# A Nanobody Facing a Putative Metal-Sulfur Cluster Biosynthetic Enzyme

The target is a putative metal-sulfur cluster biosynthetic enzyme from *Desulfomonile tiedjei*, and the binder is a nanobody. Both chains are numbered sequentially.

Target sequence: MSRRDELEQVLSQIIDPETGLSIVRMEIIHDLAEHDGKVSLVFRPSSPVCPMAYSLANAIKQKIGSIEWVDSVTINVENFVRADHLQSLLNG

Starting binder sequence: QVQLQESGGGLVQAGGSLRLSCAASGSIFSINAMGWYRQAPGKEREFVAGIASSGSTNYADSVKGRFTISRDNAKNTVYLQMNSLKPEDTAVYYCAVSLYAIGSELRPIPEMYDYWGQGTQVTVSS

A model of the two together, with the target as the first chain:
Amino acid sequence: MSRRDELEQVLSQIIDPETGLSIVRMEIIHDLAEHDGKVSLVFRPSSPVCPMAYSLANAIKQKIGSIEWVDSVTINVENFVRADHLQSLLNG
Amino acid sequence: QVQLQESGGGLVQAGGSLRLSCAASGSIFSINAMGWYRQAPGKEREFVAGIASSGSTNYADSVKGRFTISRDNAKNTVYLQMNSLKPEDTAVYYCAVSLYAIGSELRPIPEMYDYWGQGTQVTVSS
Repeated sequence: MSRRDELEQVLSQIIDPETGLSIVRMEIIHDLAEHDGKVSLVFRPSSPVCPMAYSLANAIKQKIGSIEWVDSVTINVENFVRADHLQSLLNG
Repeated sequence: QVQLQESGGGLVQAGGSLRLSCAASGSIFSINAMGWYRQAPGKEREFVAGIASSGSTNYADSVKGRFTISRDNAKNTVYLQMNSLKPEDTAVYYCAVSLYAIGSELRPIPEMYDYWGQGTQVTVSS
């Protein structure tokens, strides 16, 4: 299994509690990239006032970080009214 | 949408016990974490206890050994057993849930909880 396939597999396990669908089908994760164990992505919620933005972004970080070969996870936040605050919590 | 209903608050003598309950309802497939915060008059809301779906628990130092958090995953209900109550425990107690994550790295900060109850008053008289 490639590193890319493994990332997608763990992200597919995060289920939207309102729809019952995997978050990967919601197009909220963009620009997923991996280089030498360093993972980066853009988190772009579908609403700038998403009430679950903090918990969902944290779940994404925790799932990727659980993978043995992952050294770091960087999440850039877009389309969210408190993007800077959330990004600082995730990456800081 | 998730709605939280707290119950079990009231007036109790110091040294007494109360059991709080909070039931989560609505369109929910899973709840990752459930917890309790409290707010005394003139103070900021503070963390009391939290429990993950795995059963892992976390307590504020001020309540360790006196309070016990538990959950019933089938009912999406969290409980707080409060023993050896002190006047300092007087506060409005709020139930909170996080649908996606319990943040070991982000600690139990309020922003990680997606939905909050309206609160239930606990008053401990001396």

Structures, contacts and outcomes alike were computed from models; none was measured by experiment.

## CDR3 over the target's I14–L56 surface

The first candidate carried L99→Q and D114→N, both in CDR3. In the starting design, the first parent, L99 lay against target P17 and M52, while D114 touched M52 and hydrogen-bonded to S55. All told, the double variant was predicted to bind the target more weakly. Its modelled pose was too uncertain to read new contacts. A likely factor is that glutamine puts a polar amide where leucine had met nonpolar side chains, but the two edits were not separated. The parent stayed.

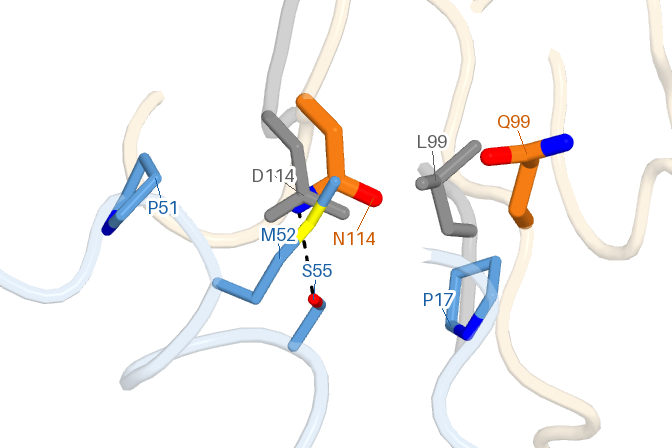
Edits L99→Q and D114→N near target P17, P51, M52 and S55, with old side chains gray, new ones orange and target residues blue. The close-ups each come from a single predicted structure, whose polar contacts are dashed; some don't hold up in repeat predictions, and the text doesn't count them.

The next candidate combined Y100→H, E105→H and L106→T. Y100 was the broadest contact in the parent, reaching target I14, D16, P17, M52, S55 and L56. L106 rested on N58, and E105 had no lasting contact. Judged against the parent, the triple edit was predicted to confer diminished binding to the target. No trustworthy new contacts emerged. Histidine's smaller, more polar ring may cover this largely nonpolar patch less well than tyrosine, though any of the three edits could have contributed. The parent was kept.

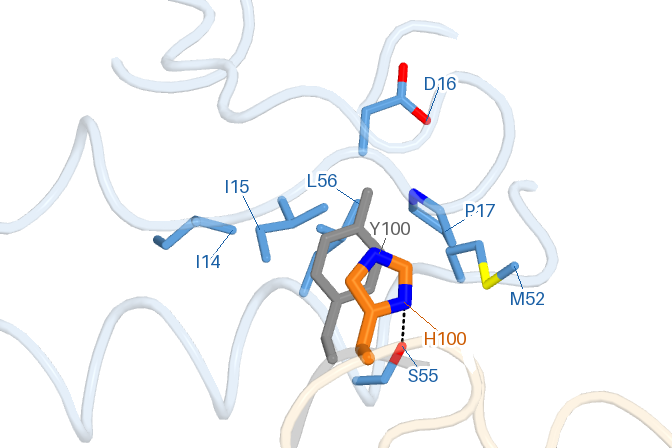
Edit Y100→H near target I14, I15, D16, P17, M52, S55 and L56.

Y100 changed again in a candidate with Y100→K, A101→L and L106→I. The old tyrosine and L106 made the contacts just described, while A101 only grazed target S55, N58 and A59. With these edits, the binder was expected to bind less tightly. The model did not fix the new side chains reliably. Lysine replaces an aromatic ring with a flexible, charged chain, a plausible mismatch for I14, P17 and M52, but the shared trial leaves the blame open. The parent remained in place.

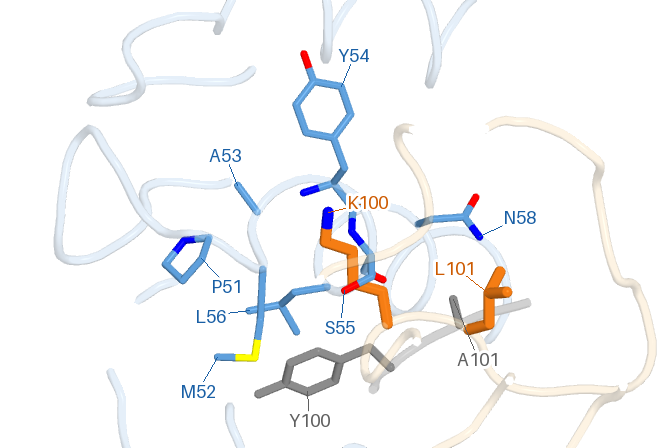
Edits Y100→K and A101→L near target P51, M52, A53, Y54, S55, L56 and N58, with the variant laid onto the earlier design's pose.

## The loop around positions 101, 103 and 114

Here the candidate carried A101→P and D114→N. A101 had made only slight contact with target S55, N58 and A59; D114 touched M52 and hydrogen-bonded to S55. Our calculations indicated that the pair favored complex formation with the target, and it became the new parent. The backbone of P101 now hydrogen-bonded to N58, while N114 kept both of D114's contacts. Y100 gained a side-chain hydrogen bond to the backbone of I15 and contact with A59, but left D16. E111 exchanged its contact with H85 for closer packing against R82. Proline's restricted backbone may have helped hold the loop in this arrangement, though the edits were tested together.

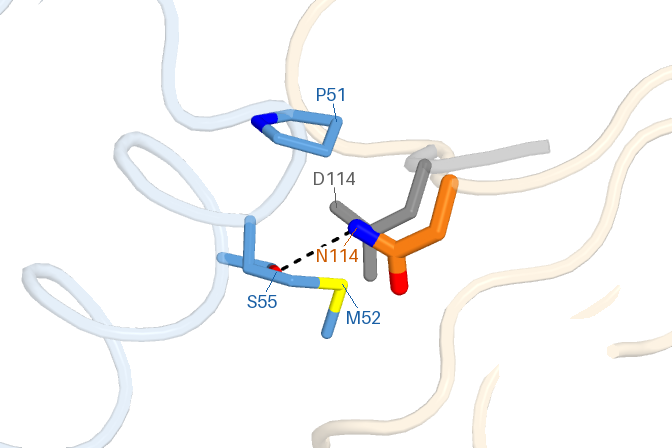
Edit D114→N near target P51, M52 and S55.

The following candidate had F29→H in CDR1 with Y100→W and L106→K in CDR3. F29 sat against target I15, P17 and G20. Y100 covered I14, M52, S55, L56 and A59 and hydrogen-bonded to the backbone of I15, while L106 lay only loosely near N58 and L89. All told, the triple variant was predicted to bind the target far more weakly. The interface could not be modelled with confidence. Placing a charged lysine near L89 is one possible cost; the trial cannot say whether tryptophan at 100 helped or hurt. The parent was unchanged.

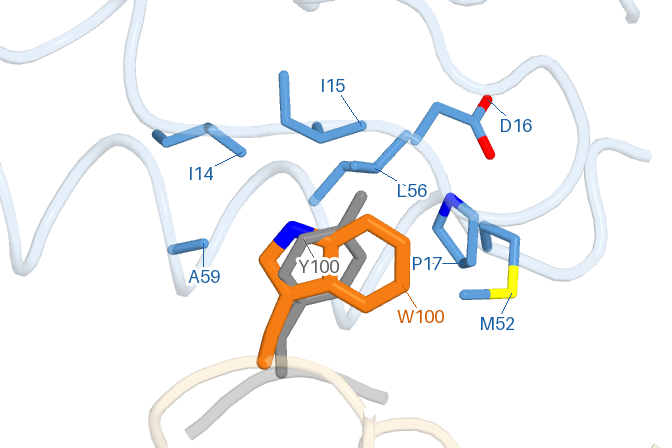
Edit Y100→W near target I14, I15, D16, P17, M52, L56 and A59.

Next came G103→D and N114→V. G103 had no stable target contact, whereas N114 touched M52 and hydrogen-bonded to S55. Judged against the parent, the pair was predicted to confer improved binding to the target, and it was carried forward. D103 hydrogen-bonded to Q62. V114 stayed against M52 but gave up the bond to S55. I109 gained contact with L89, while L99 and Y100 both lost contact with M52. The new polar contact at Q62 may have outweighed those losses, but the two edits' shares are unknown.

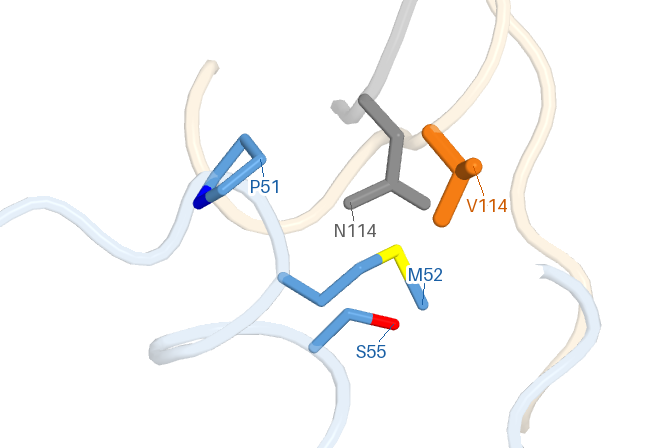
Edit N114→V near target P51, M52 and S55.

## From CDR1 to the Y54–N58 surface

This candidate paired F29→M in CDR1 with M112→W in CDR3. F29 now lay against target P17, and M112 against Y54 and N58. With these edits, the binder was expected to bind far less tightly. M29 held no lasting contact. W112 kept both neighbors and added L89, but Y100 lost S55 and L106 lost L89. The large tryptophan may have gained its contact at its neighbors' expense, though the loss of F29's ring could matter as much. The parent stood.

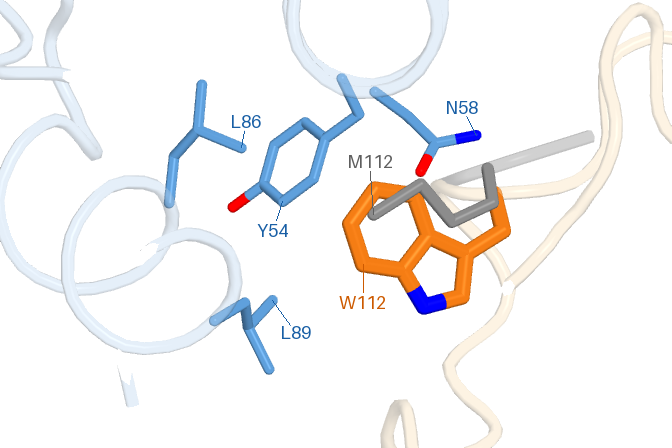
Edit M112→W near target Y54, N58, L86 and L89.

Two aromatic replacements followed: Y100→W and M112→F. Y100 touched target I14, S55, L56 and A59 and hydrogen-bonded to the backbone of I15; M112 again met Y54 and N58. Our calculations indicated that the pair strongly disfavored complex formation with the target. With no dependable pose, the contacts do not explain why. Tryptophan lacks tyrosine's hydroxyl, so losing the bond to I15 is one possible cost. The parent was retained.

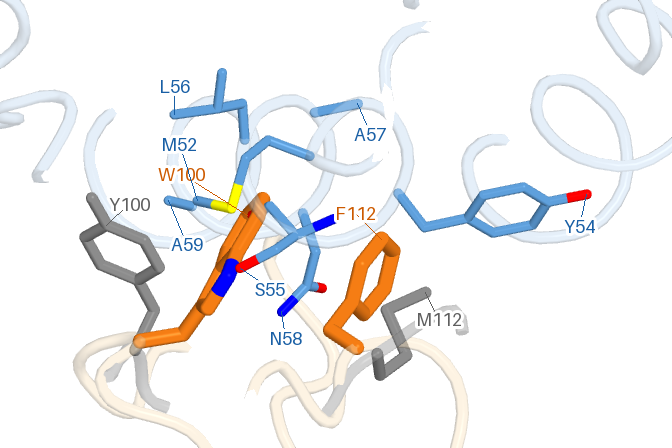
Edits Y100→W and M112→F near target M52, Y54, S55, L56, A57, N58 and A59, with the variant laid onto the earlier design's pose.

The next candidate held Y100→H, I109→T and Y115→N. Y100's contacts were those above, I109 rested on target L89, and Y115 had no steady partner. All told, the triple variant was predicted to bind the target far more weakly. Its pose was again unreliable. Two of the edits replaced a contacting side chain with a smaller, more polar one, which may have weakened nonpolar packing. Their separate effects are unknown, and the parent did not change.

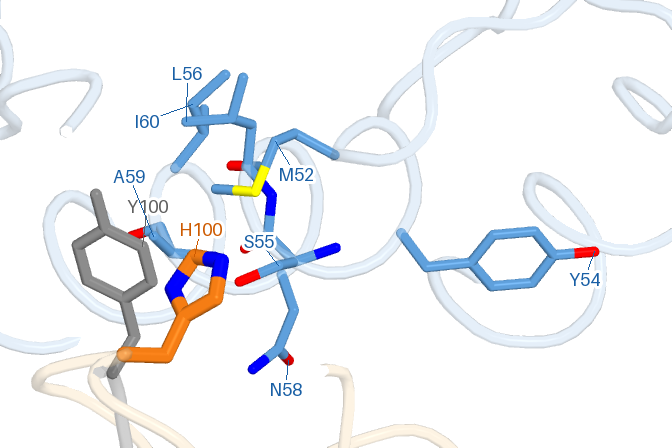
Edit Y100→H near target M52, Y54, S55, L56, N58, A59 and I60, with the variant laid onto the earlier design's pose.

P101→F and E111→G were then combined. The backbone of P101 hydrogen-bonded to target N58; E111 touched Y54 and formed a salt bridge with R82. Judged against the parent, the pair was predicted to confer greatly diminished binding to the target. The new contacts could not be assigned. Glycine has no side chain to pair with R82's positive charge, a likely loss, although phenylalanine at 101 may also have contributed. The parent was kept.

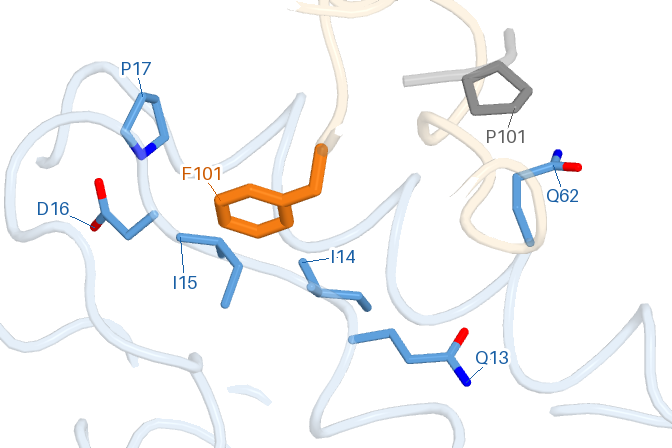
Edit P101→F near target Q13, I14, I15, D16, P17 and Q62, with the variant laid onto the earlier design's pose.

Another candidate changed three neighbors: L99→R, Y100→I and P101→V. L99 lay on target P17, Y100 covered I14, S55, L56 and A59 while bonding to I15's backbone, and P101's backbone bonded to N58. With these edits, the binder was expected to bind far less tightly. No firm contacts could be read. Isoleucine is nonpolar but lacks both tyrosine's ring and its hydroxyl, which may have mattered; the other two edits obscure its share. The parent remained.

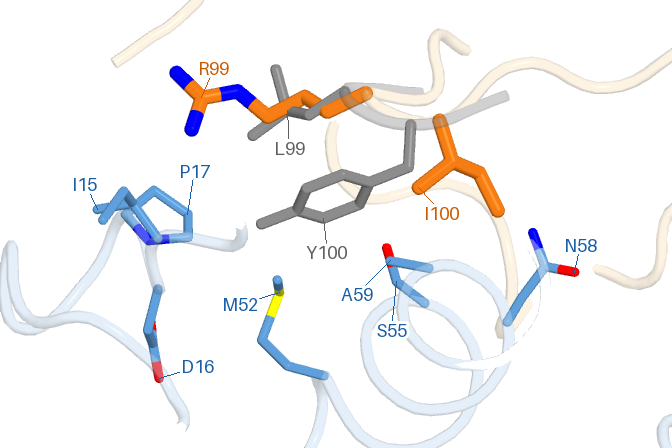
Edits L99→R and Y100→I near target I15, D16, P17, M52, S55, N58 and A59, with the variant laid onto the earlier design's pose.

## Two aromatic positions and the loop between them

Y100→W and M112→F returned, now with S104→P. The contacts of Y100 and M112 were as before, and S104 had no steady target contact. Our calculations indicated that the trio strongly favored complex formation with the target, and it became the parent. W100 kept I14, S55 and A59 but lost L56 and the bond to I15. F112 touched Y54, N58, L86 and L89, and its backbone hydrogen-bonded to S55. D103 added a salt bridge with K61.

The earlier aromatic pair, tested on the same parent without S104→P, had fared far worse, so proline at 104 appears decisive in this setting. P104 itself touched nothing on the target; stiffening of the loop is a reasonable inference, not something the contacts prove.

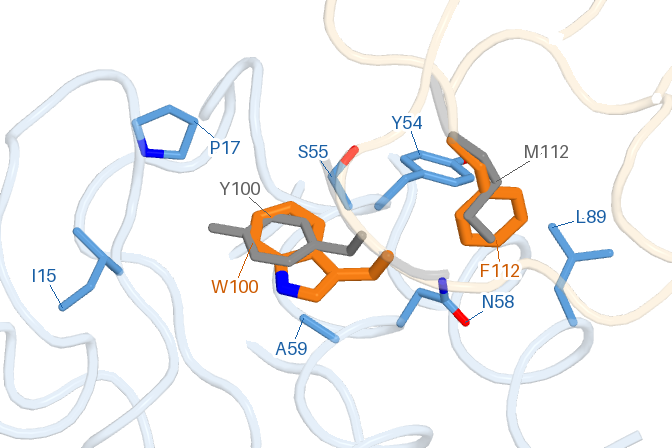
Edits Y100→W and M112→F near target I15, P17, Y54, S55, N58, A59 and L89.

P101→F was next tried with Y115→L. P101 lay against target Q62 while its backbone bonded to N58, and Y115 came only marginally near P17. All told, the pair was predicted to bind the target far more weakly. The modelled pose shifted, and neither new residue held a steady contact. D103 lost both K61 and Q62, and F112's backbone lost S55. Phenylalanine's bulk may not fit where proline sat, though Y115→L was present too. The parent stayed.

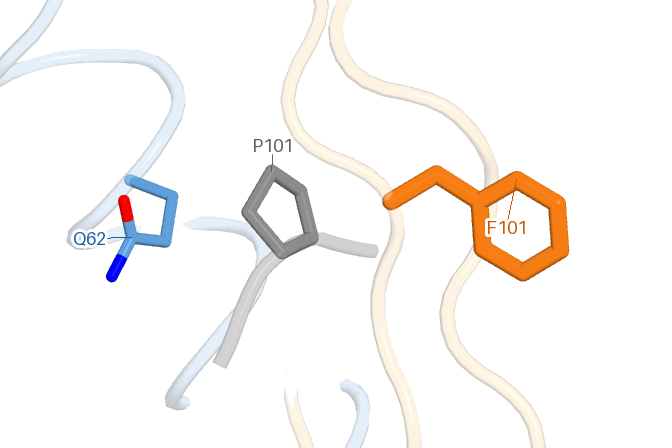
Edit P101→F near target Q62.

F112→A and Y115→L formed the next candidate. F112 touched target Y54, N58, L86 and L89 and bonded to S55 through its backbone; Y115 was again only marginally near P17. Judged against the parent, the pair was predicted to confer greatly diminished binding to the target. Its pose could not be trusted. Alanine removes the aromatic ring and most of the contact surface at 112, a probable cost, but Y115→L was not tested alone. The parent was retained.

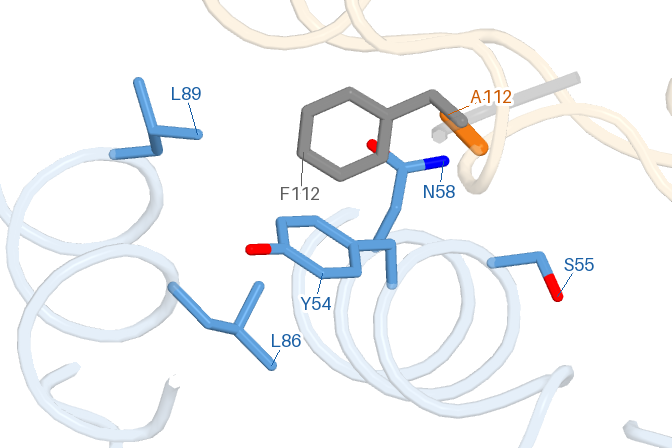
Edit F112→A near target Y54, S55, N58, L86 and L89.

## The P17 edge, the K61–Q62 pair and R82

L99→Y and D103→H came together. L99 lay on target P17; D103 formed a salt bridge with K61 and a hydrogen bond to Q62. With these edits, the binder was expected to bind far less tightly. Y99 actually gained contact with M52 and a hydrogen bond to E18, and S98 gained one to S55. H103, however, made only faint contact with N58 and Q62, L106 lost L89, and F112's backbone lost S55. Losing aspartate's negative charge opposite K61 may explain part of the decline. The parent did not change.

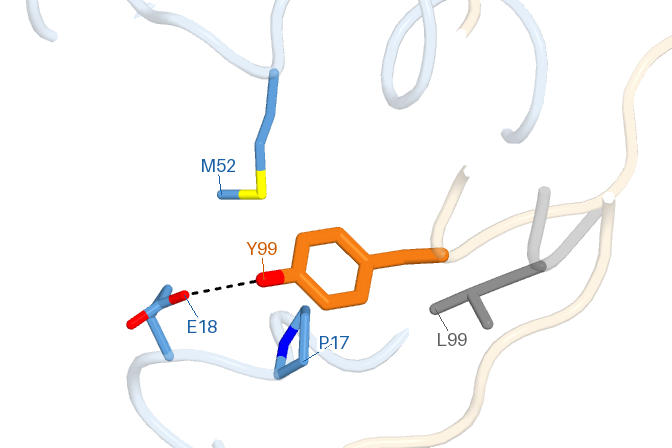
Edit L99→Y near target P17, E18 and M52.

W100→L was joined by E111→V. W100 covered target I14, S55 and A59, while E111 touched Y54 and paired with R82. Our calculations indicated that the pair strongly disfavored complex formation with the target. New contacts remained unresolved. Valine cannot replace glutamate's charge opposite R82, and leucine lacks tryptophan's aromatic surface; either loss could be responsible. The parent was kept.

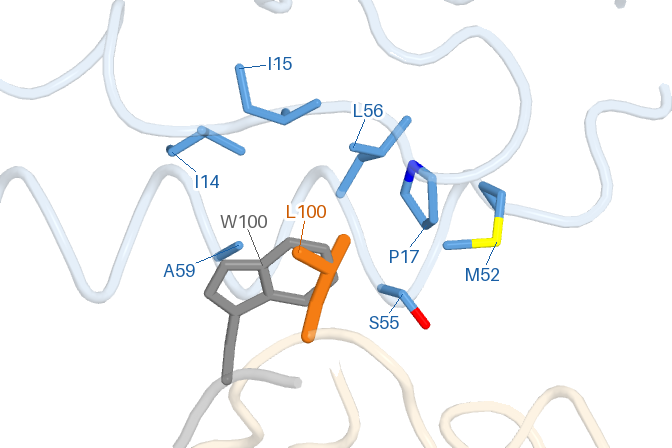
Edit W100→L near target I14, I15, P17, M52, S55, L56 and A59.

W100→Y and P101→V were then introduced. W100's contacts were unchanged, and P101 touched target Q62 while its backbone bonded to N58. All told, the pair was predicted to bind the target far more weakly. Y100 hydrogen-bonded to I15's backbone and touched I15 and A59, but lost I14 and S55. V101 kept both of P101's contacts, while F112's backbone lost S55. Tryptophan's larger surface may therefore suit this parent better, although valine's effect on the loop cannot be excluded. The parent stood.

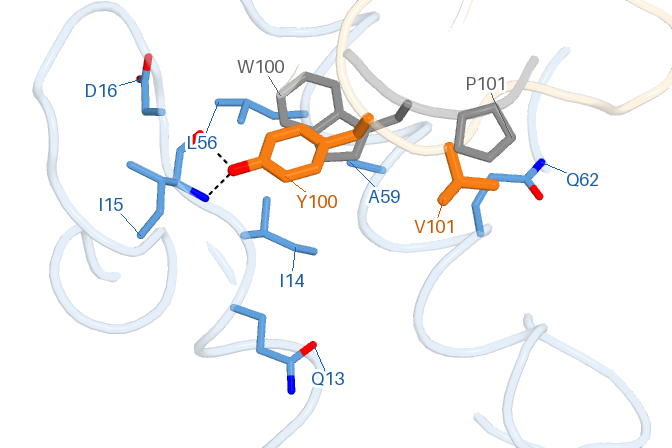
Edits W100→Y and P101→V near target Q13, I14, I15, D16, L56, A59 and Q62.

The overall best was thus the candidate with W100, P104 and F112, which also carried P101, D103 and V114 from earlier parents. It was predicted to bind far better than the starting design.

Final binder sequence: QVQLQESGGGLVQAGGSLRLSCAASGSIFSINAMGWYRQAPGKEREFVAGIASSGSTNYADSVKGRFTISRDNAKNTVYLQMNSLKPEDTAVYYCAVSLWPIDPELRPIPEFYVYWGQGTQVTVSS

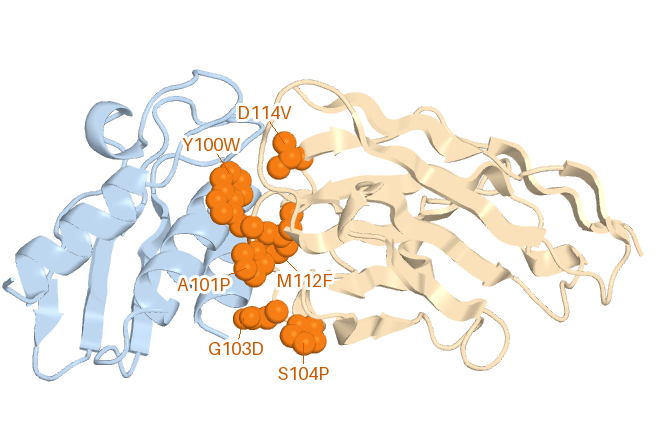
The whole final complex, with the target pale blue, the binder pale orange and the side chains that differ from the start shown as orange spheres.

## What this target wants from a binder

The predictions favor a broad aromatic side chain at binder position 100, facing target I14, S55 and A59. Histidine, lysine, isoleucine and leucine all appeared in losing candidates, always with other edits. Tryptophan succeeded only alongside F112 and P104, so it should not be treated as a stand-alone improvement.

At 112, phenylalanine suits the surface formed by Y54, N58, L86 and L89, again with P104 present. Proline at 101 accompanied a gain, and leucine, phenylalanine and valine there accompanied losses. Loop shape may matter as much as direct contact.

Charge is best matched: aspartate at 103 for K61 and Q62, and glutamate at 111 for R82. Nonpolar residues are favored at 29 and 99 beside P17, and at 106 and 109 beside L89, though no edit at these four positions was tested alone. Position 114 looks more tolerant, since asparagine and valine each appeared in a favored candidate. The choices to avoid are removing the charges at 103 or 111, trimming the aromatics at 100 or 112, and judging a loop edit solely by whether it touches the target.